Client: The target is a DUF3168 domain-containing protein from Bifidobacterium: MSRVAELTEQLTERITEAGHGLILQVTTDPSLVKPSPGKVSLVIMPPYIAWDGWELEPNVTFKILAVAGTANTNTRGYDLILEAMDIMHQADVNMATATPVGFDLAGAGTLAAYEITLNPM

The starting antibody Fv is: VH: QVQLVQSGAEVKKPGASVKVSCKASGYTFTDDYMHWVRQAPGQGLEWMGYIEPEEGETSYHQNFKDRVTMTRDTSISTAYMELSRLRSDDTAVYYCARMPTSGGPKGSFDIWGQGTTVTVSS VL: DIVMSQSPSSLSASVGDRVTITCKSSQSLYHKYTGKNDLAWYQQKPGKSPKLLIYWASTRASGVPDRFSGSGSGTDFTLTISSLQPEDFATYYCQQLYGLPTFGQGTKLEIK

Computed backbone of the complex, before any changes:
């Protein structure tokens, strides 16, 4: 299993264990995002990878897309993601930045979302 | 097998209301969105709105927003569309259609009800 | 609303012909996170409900014959029937699902 695959699995397990009740899913496929009132879905995007030297393990910078609720709950959706970030922080997910965005859900309008960049691992 | 079965044809006078039902079977009703689409005689398809059946959240097209109400009863896996203050140009076939959201978003209406003819005549 | 424009409005063809129907949207249907174009194609025969043919612009729905194909991206999309069969005479609709759904006006395919 590659280092990126191991780190992705580790993030998924840690967040899932901490986030039951609020976090509906952790996936690597954005097309699987399911709108669910009162819940947050997390998408672990392909990471940025940087080698300081070819002999060293690379620095892996993940981006997580957090998507909340349904189109009609957009304001509450951003609040749900802030709660999810608190859970991620308590689970030792080392977040660097979070930028509010929209996630267009096919046929159902735009959901509240954040692009969350992690510190290098 | 996934199936949507709608209530029967209705004849109404202008000013009345109509409520069409759509009973779902063969899947978990609360997993997927239910959309309503109408088709006037000889015309194309016109989207009316949707309901998210777990919480009952709705979104309506601007043309119907003041007159349409979409509801559901999750205990019998049934969605409803009610159109009030009917006019003769509301004469159409009304469809319910499922939009899958689980097992990968399909971005489509993959299952449709058989249609309910509503005739509005003076 | 995202406006969907289909061309042609009607079309006459013979069994065995290759048929092309186009659909243009007033804005891009490309979803930057999923990499999919949120466009579907439906077939509707007289007195029947629409039937899903294609979703994500180019993915055939289950049970749809491989003579039906979809292509295009962004704003320009095409439905192709490679060898027309008698059961294919129907009205065809494109639909965007990038936002709240809207349909093209339809293309009626008639037997020549």
């Amino acid at each position: 299993m590659s280092r990126v695959a191991e780190l992705t699995e580790q993030l998924t397990e840690r967040i899932t264990e901490a986030g039951h009740g609020l976090i509906l899913q952790v996936t690597t496929d954005p097309s699987l995002v399911k709108p669910s009132p009162g819940k947050v879905s997390l998408v672990i995007m392909p990471p940025y990878i940087a080698w300081d030297g070819w002999e060293l393990e690379p620095n892996v910078t993940f981006k997580i897309l957090a998507v909340a609720g349904t189109a009609n709950t957009n304001t509450r959706g951003y609040d749900l993601i802030l709660e999810a970030m608190d859970i991620m922080h308590q689970a030792d997910v080392n977040m660097a930045t979070a930028t509010p965005v929209g996630f267009d859900l096919a046929g159902a309008g735009t959901l509240a979302a954040y692009e969350i960049t992690l510190n290098p691992m | 097998q996934v199936q949507l079965v709608q209530s029967g044809a209705e004849v109404k006078k202008p000013g009345a209301s109509v409520k069409v039902s759509c009973k779902a079977s063969g899947y978990t009703f609360t997993d997927d969105y239910m959309h309503w689409v109408r088709q006037a005689p000889g015309q194309g398809l016109e989207w009316m709105g949707y309901i998210e059946p777990e919480e009952g959240e709705t979104s309506y097209h601007q043309n119907f927003k003041d007159r349409v109400t979409m509801t559901r009863d999750t205990s019998i896996s049934t969605a409803y569309m009610e159109l009030s203050r009917l006019r003769s140009d509301d004469t159409a076939v009304y469809y319910c259609a499922r939009m899958p959201t689980s097992g990968g978003p399909k971005g489509s209406f993959d299952i449709w009800g058989q249609g309910t003819t509503v005739t509005v005549s003076s | 609303d995202i406006v969907m424009s289909q061309s042609p409005s009607s079309l006459s063809a013979s069994v065995g012909d290759r048929v092309t129907i186009t659909c243009k949207s007033s804005q891009s249907l490309y979803h930057k996170y999923t990499g999919k174009n949120d466009l579907a194609w439906y077939q509707q025969k007289p007195g029947k409900s629409p039937k899903l043919l294609i979703y994500w612009a180019s993915t055939r729905a289950s049970g749809v014959p491989d003579r039906f194909s979809g292509s295009g991206s962004g704003t320009d999309f095409t439905l192709t029937i490679s060898s027309l069969q008698p059961e294919d005479f129907a009205t065809y609709y494109c639909q965007q699902l990038y936002g709240l759904p809207t349909f093209g006006q339809g293309t009626k395919l008639e037997i020549k």

Consultant: All structures and outcomes here come from computation, not laboratory measurement.

Client: I number each chain sequentially, prefixing heavy and light residues H: and L: and leaving the target's bare. The H:T58 backbone hydrogen-bonds to N72, and L:T34 rests against P30 and S31. Is H:T58->R with L:T34->S predicted to enhance binding?

Consultant: No, it sharply reduces predicted binding. The mutant has no reliable placement on the target, so contacts cannot tell us which replacement is responsible.

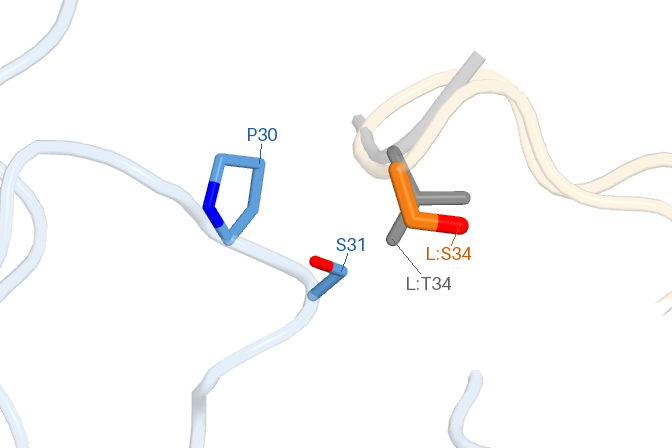
L:T34->S beside P30 and S31, with the old side chain gray, the new one orange and target residues blue. The close-ups each come from a single predicted structure, whose polar contacts are dashed; some don't hold up in repeat predictions, and the text doesn't count them.

Client: H:E55 touches P37, L:L100 touches A108, and L:H31 lies against F103 and D104, hydrogen-bonding to the latter's backbone. Are H:E55->D, L:H31->D and L:L100->D together likely to strengthen binding?

Consultant: No, they probably weaken it greatly. The bound arrangement is uncertain, but carboxylates beside acidic D104 and nonpolar A108 are plausible liabilities.

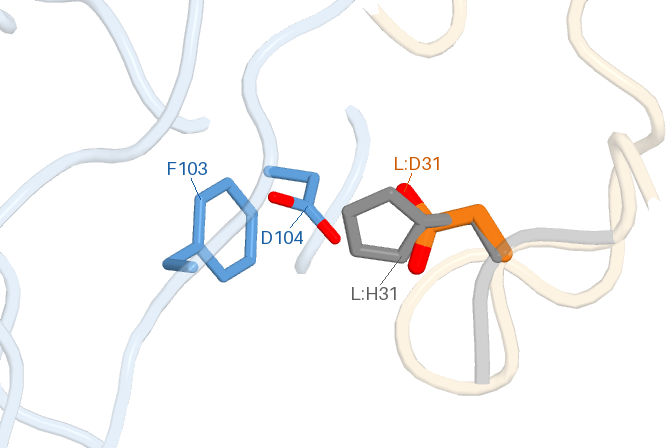
L:H31->D near F103 and D104, overlaid on the earlier design's pose.

Client: H:E57 hydrogen-bonds to T70 and touches N72, while H:M99 covers A106 and G107. What verdict would you give H:E57->M with H:M99->N?

Consultant: Unfavourable; predicted binding goes down. H:M57 meets A71 instead, H:N99 only grazes A106 to A108, and L:G99 loses its backbone hydrogen bond with G107. Methionine cannot replace glutamate's hydrogen bond, and asparagine may be too small to cover this target loop.

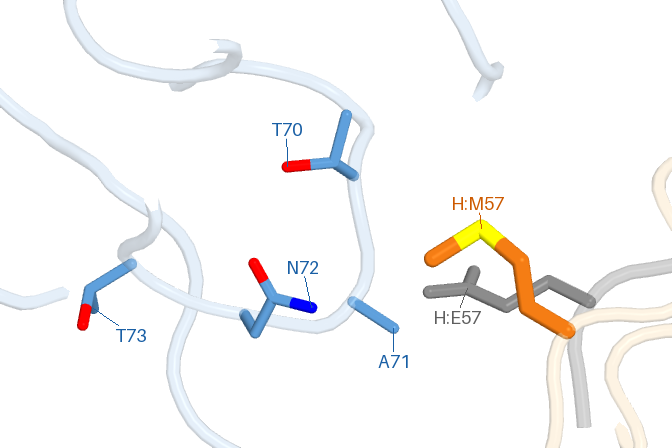
H:E57->M with T70, A71, N72 and T73.

Client: H:Y33 sits against P35 and A108, H:E55 against P37, and L:Y98 hydrogen-bonds to D104. If built, would a mutant with H:Y33->F, H:E55->D and L:Y98->N beat the starting design?

Consultant: Most likely, yes, and it becomes the working design. H:F33 and H:D55 keep the same partners, L:N98 scarcely reaches D104, and L:K32 gains a salt bridge with E115. That bridge may help, but no single replacement can take the credit.

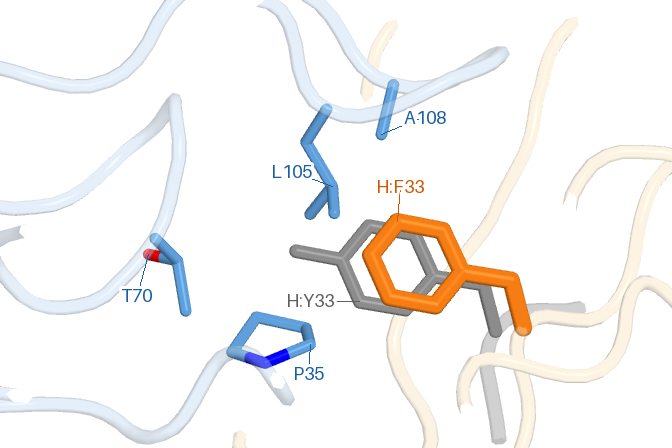
H:Y33->F among P35, T70, L105 and A108.

Client: L:H31 still engages F103 and D104. L:L97 touches A106 and G107, sharing a backbone hydrogen bond with G107. Does L:H31->N with L:L97->V enhance modelled binding?

Consultant: No, it reduces it. L:V97 preserves leucine's contacts, and L:N31 keeps the bond to the D104 backbone but stops packing against F103 and D104. This suggests that histidine's ring matters beyond its hydrogen bond.

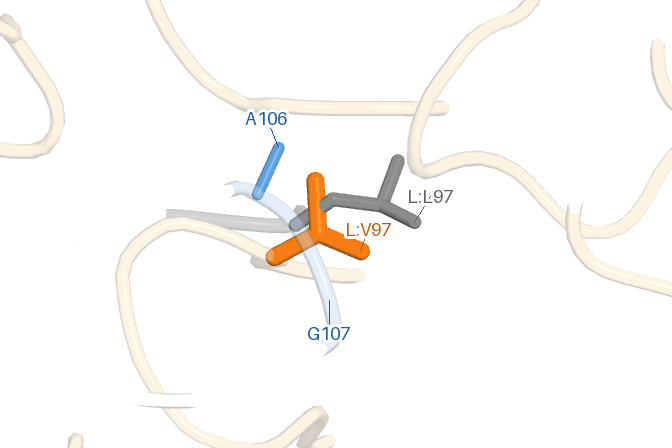
L:L97->V beside A106 and G107.

Client: H:E57 now only brushes N72, L:T34 meets P30 and S31, and L:L100 meets A108. Are H:E57->T, L:T34->W and L:L100->Y likely to strengthen binding?

Consultant: No, they probably weaken it considerably. L:W34 additionally reaches F103 and A106, and L:Y100 reaches G109, but H:T57 only skims T70 and N72, and H:T58 loses its bond to N72. The bulky rings may shift the fit despite touching more surface.

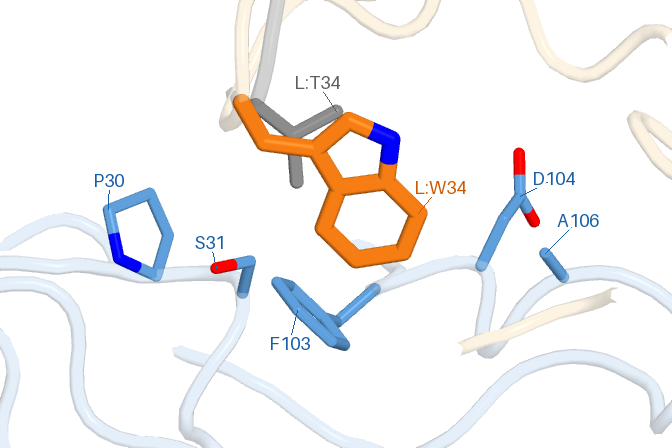
L:T34->W with P30, S31, F103, D104 and A106.

Client: H:H35 grazes G107, whose backbone hydrogen-bonds with that of L:G99. What is your verdict on H:H35->N with L:G99->A?

Consultant: Unfavourable; computed binding goes down. H:N35 has no lasting contact, and L:A99 loses the bond, only brushing G107 to G109. Glycine may permit a backbone shape that alanine resists.

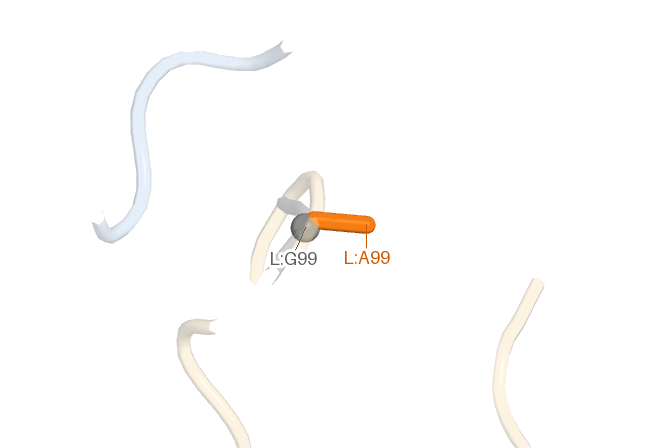
L:G99->A, with no target residue close enough to draw.

Client: H:M99 rests on G107, and L:H31 on F103 and D104. Would a mutant with H:M99->H and L:H31->E beat the working design?

Consultant: Probably not; it would fall short. H:H99 adds a hydrogen bond to the A106 backbone, H:F33 reaches L105, and H:S102 reaches K34. However, L:E31 gives up histidine's contacts and sits near negatively charged D104, while the L:K32 salt bridge disappears. Repulsion and those losses likely outweigh the gains.

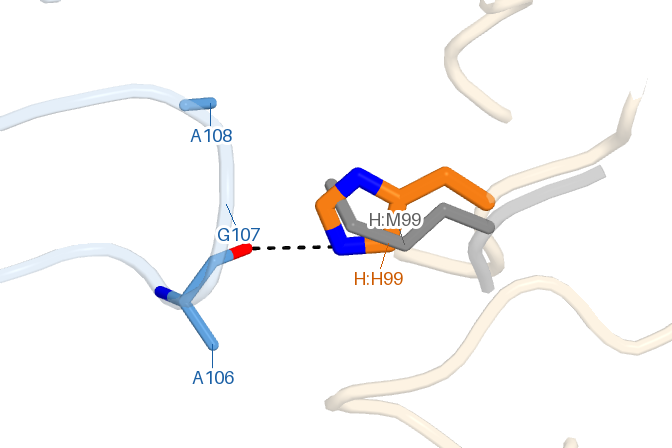
H:M99->H beside A106, G107 and A108.

Client: H:F33 contacts P35 and A108, while L:N98 hardly meets D104. Is H:F33->Y with L:N98->H expected to enhance binding?

Consultant: No, predicted binding is essentially unaltered, so the working design stays. H:Y33 has the same partners, and L:H98 hydrogen-bonds to D104. Neither the hydroxyl nor that bond seems to add much, unless their effects cancel.

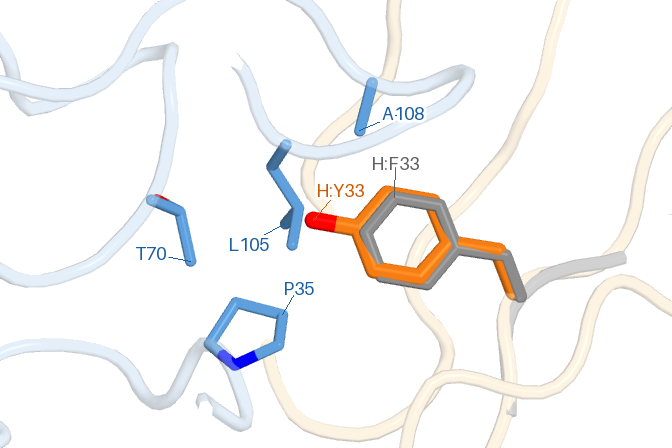
H:F33->Y among P35, T70, L105 and A108.

Client: L:Y33 lies against P30, L65, F103 and E115, hydrogen-bonding to E115. L:D38 skims A106, and L:P101 sits on G107. Are L:Y33->F, L:D38->I and L:P101->T likely to strengthen binding?

Consultant: No, they probably weaken it. L:F33 loses P30 and the E115 bond, L:K32 loses its salt bridge, and L:T101 has no steady partner. L:I38 presses on A106, and L:G99 gains backbone bonds with A108 and G109, but these apparently cannot repay the losses at E115 and G107.

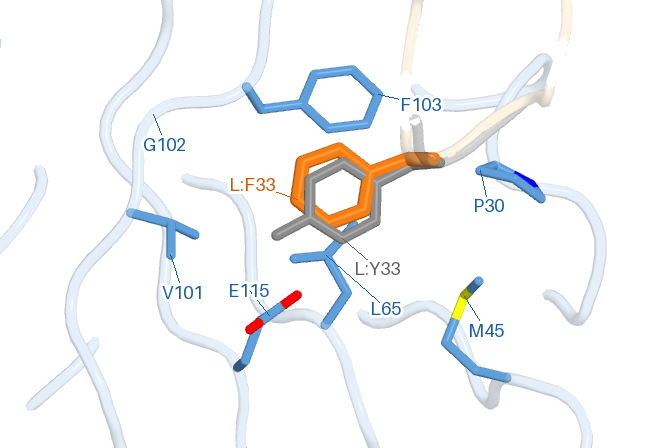
L:Y33->F with neighbours including P30, L65, F103 and E115.

Client: H:E57 still brushes N72, and L:T34 touches P30 and S31. How would you judge H:E57->S with L:T34->F?

Consultant: Unfavourable; predicted binding drops. H:S57 stays marginal, and L:F34 adds contact with F103. The contacts don't explain the drop, although the tryptophan mutant also hints that large rings fit poorly here.

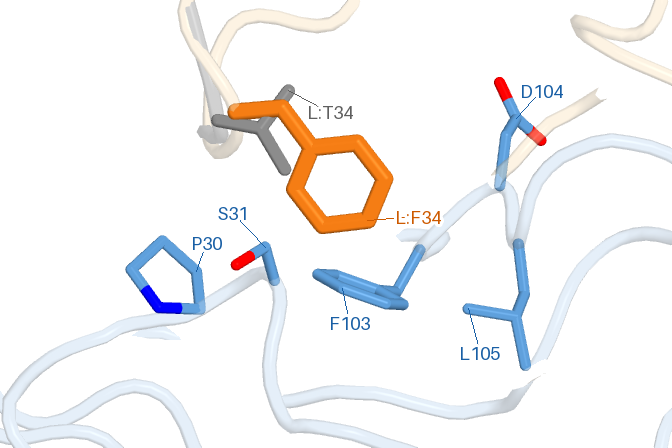
L:T34->F with P30, S31 and F103 to L105.

Client: H:K106 hydrogen-bonds to the backbones of S31 and V33, and L:N98 grazes D104. If built, would H:K106->P with L:N98->I beat the working design?

Consultant: Most likely, yes, and both carry forward. H:P106 only brushes S31, as L:I98 does D104. H:F33 gains L105, while L:L97 loses A106. These contacts offer no clear explanation, though proline might stiffen its loop in a useful shape.

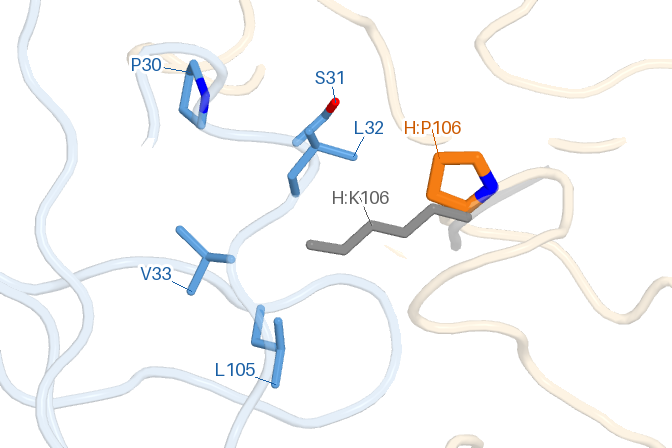
H:K106->P near P30 to V33 and L105.

Client: L:I98 skims D104, and L:P101 rests on G107. Does L:I98->F with L:P101->G enhance computed binding?

Consultant: No, it reduces it severely. L:F98 settles against D104 and L:D38 against A106, but L:G101 loses hold of G107. The H:T58 bond to N72 and the L:Y33 contact with P30 also go. Exchanging rigid proline for flexible glycine may loosen the wider interface.

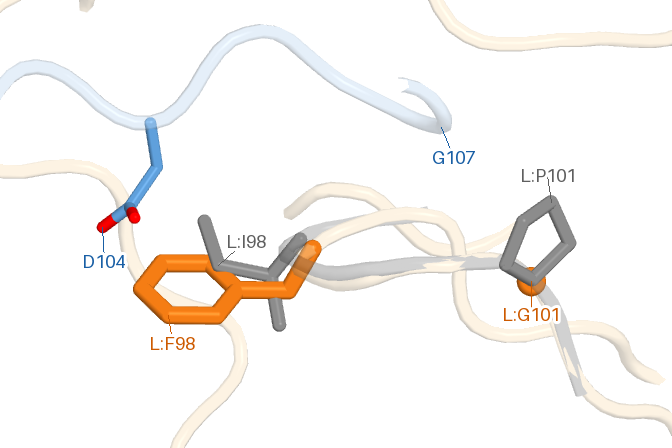
L:I98->F and L:P101->G with D104 and G107.

Client: From those same positions beside D104 and G107, is L:I98->K with L:P101->Y likely to strengthen binding?

Consultant: No, it probably weakens it drastically, and no dependable bound structure emerges. Lysine could in principle suit D104, so I suspect tyrosine overfills proline's space, but the two effects are not separated.

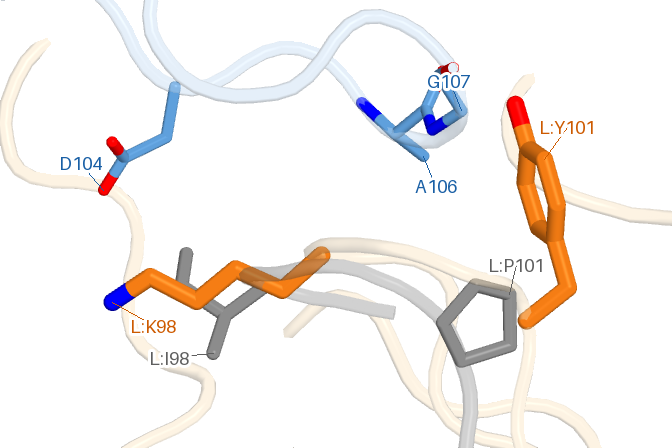
L:P101->Y and L:I98->K with D104, A106 and G107.

Client: H:H35 lightly touches G107, and L:L100 lies against A108. What verdict would you give H:H35->F with L:L100->R?

Consultant: Unfavourable; predicted binding falls steeply. H:F35 presses on G107, but L:R100 leaves A108 and merely grazes G107. H:M99 loses G107, and H:T101 loses P35. The ring may displace its neighbours, and charged arginine seems a poor match for alanine's methyl group.

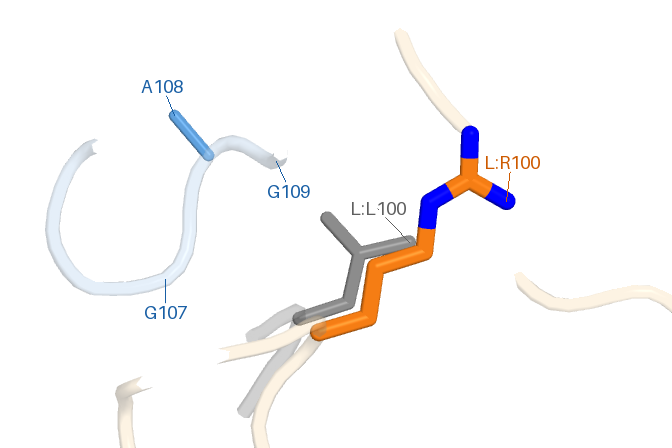
L:L100->R beside G107, A108 and G109.

Client: H:M99 covers A106 and G107, and H:T101 touches P35. Would a mutant with H:M99->L and H:T101->Y beat the working design?

Consultant: Most likely, yes, so both are kept. H:L99 retains G107, while H:Y101 spreads over K34, P35 and L105 and hydrogen-bonds to the A106 backbone. L:I98 also closes on D104. Tyrosine's broad ring and polar tip plausibly suit this patch, though leucine may contribute too.

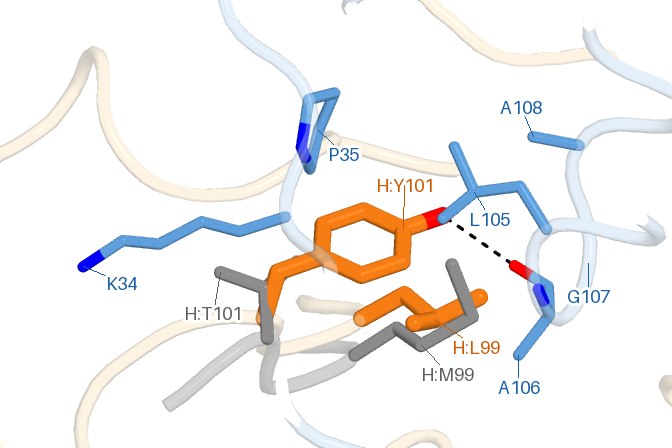
H:T101->Y and H:M99->L with K34, P35 and L105 to A108.

Client: Which design comes out best overall?

Consultant: That last one, which is predicted to bind far better than the start, with a confidently modelled interface. It carries H:Y33->F, H:E55->D, H:M99->L, H:T101->Y, H:K106->P and L:Y98->I.

Its sequence is: VH: QVQLVQSGAEVKKPGASVKVSCKASGYTFTDDFMHWVRQAPGQGLEWMGYIEPEDGETSYHQNFKDRVTMTRDTSISTAYMELSRLRSDDTAVYYCARLPYSGGPPGSFDIWGQGTTVTVSS VL: DIVMSQSPSSLSASVGDRVTITCKSSQSLYHKYTGKNDLAWYQQKPGKSPKLLIYWASTRASGVPDRFSGSGSGTDFTLTISSLQPEDFATYYCQQLIGLPTFGQGTKLEIK

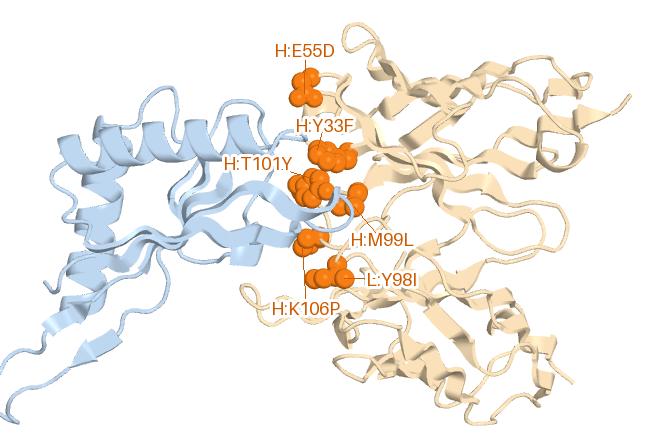
The final complex, with the target pale blue, the binder pale orange and side chains differing from the start as orange spheres.

Client: What does this target want from a binder?

Consultant: The predictions favour a close fit around its F103 to A108 stretch and nearby P35, although grouped replacements make each positional preference an inference. Aromatic rings at H:33 and H:101 cover P35 and L105. H:L99, L:L97, L:L100 and L:P101 offer nonpolar surfaces to little G107 and A108, while H:Y50, H:Y101, L:H31 and L:L97 hydrogen-bond to the target's backbone.

They also favour histidine at L:31 against F103 and D104, tyrosine at L:33 for bonding to E115, threonine at L:34 and glycine at L:99. L:98 appears more tolerant, needing no hydrogen bond to D104. They disfavour acids at L:31, charges at L:100, large rings at L:34 and replacing L:P101. Extra contact is a poor guide on its own, especially when it costs the existing fit around G107.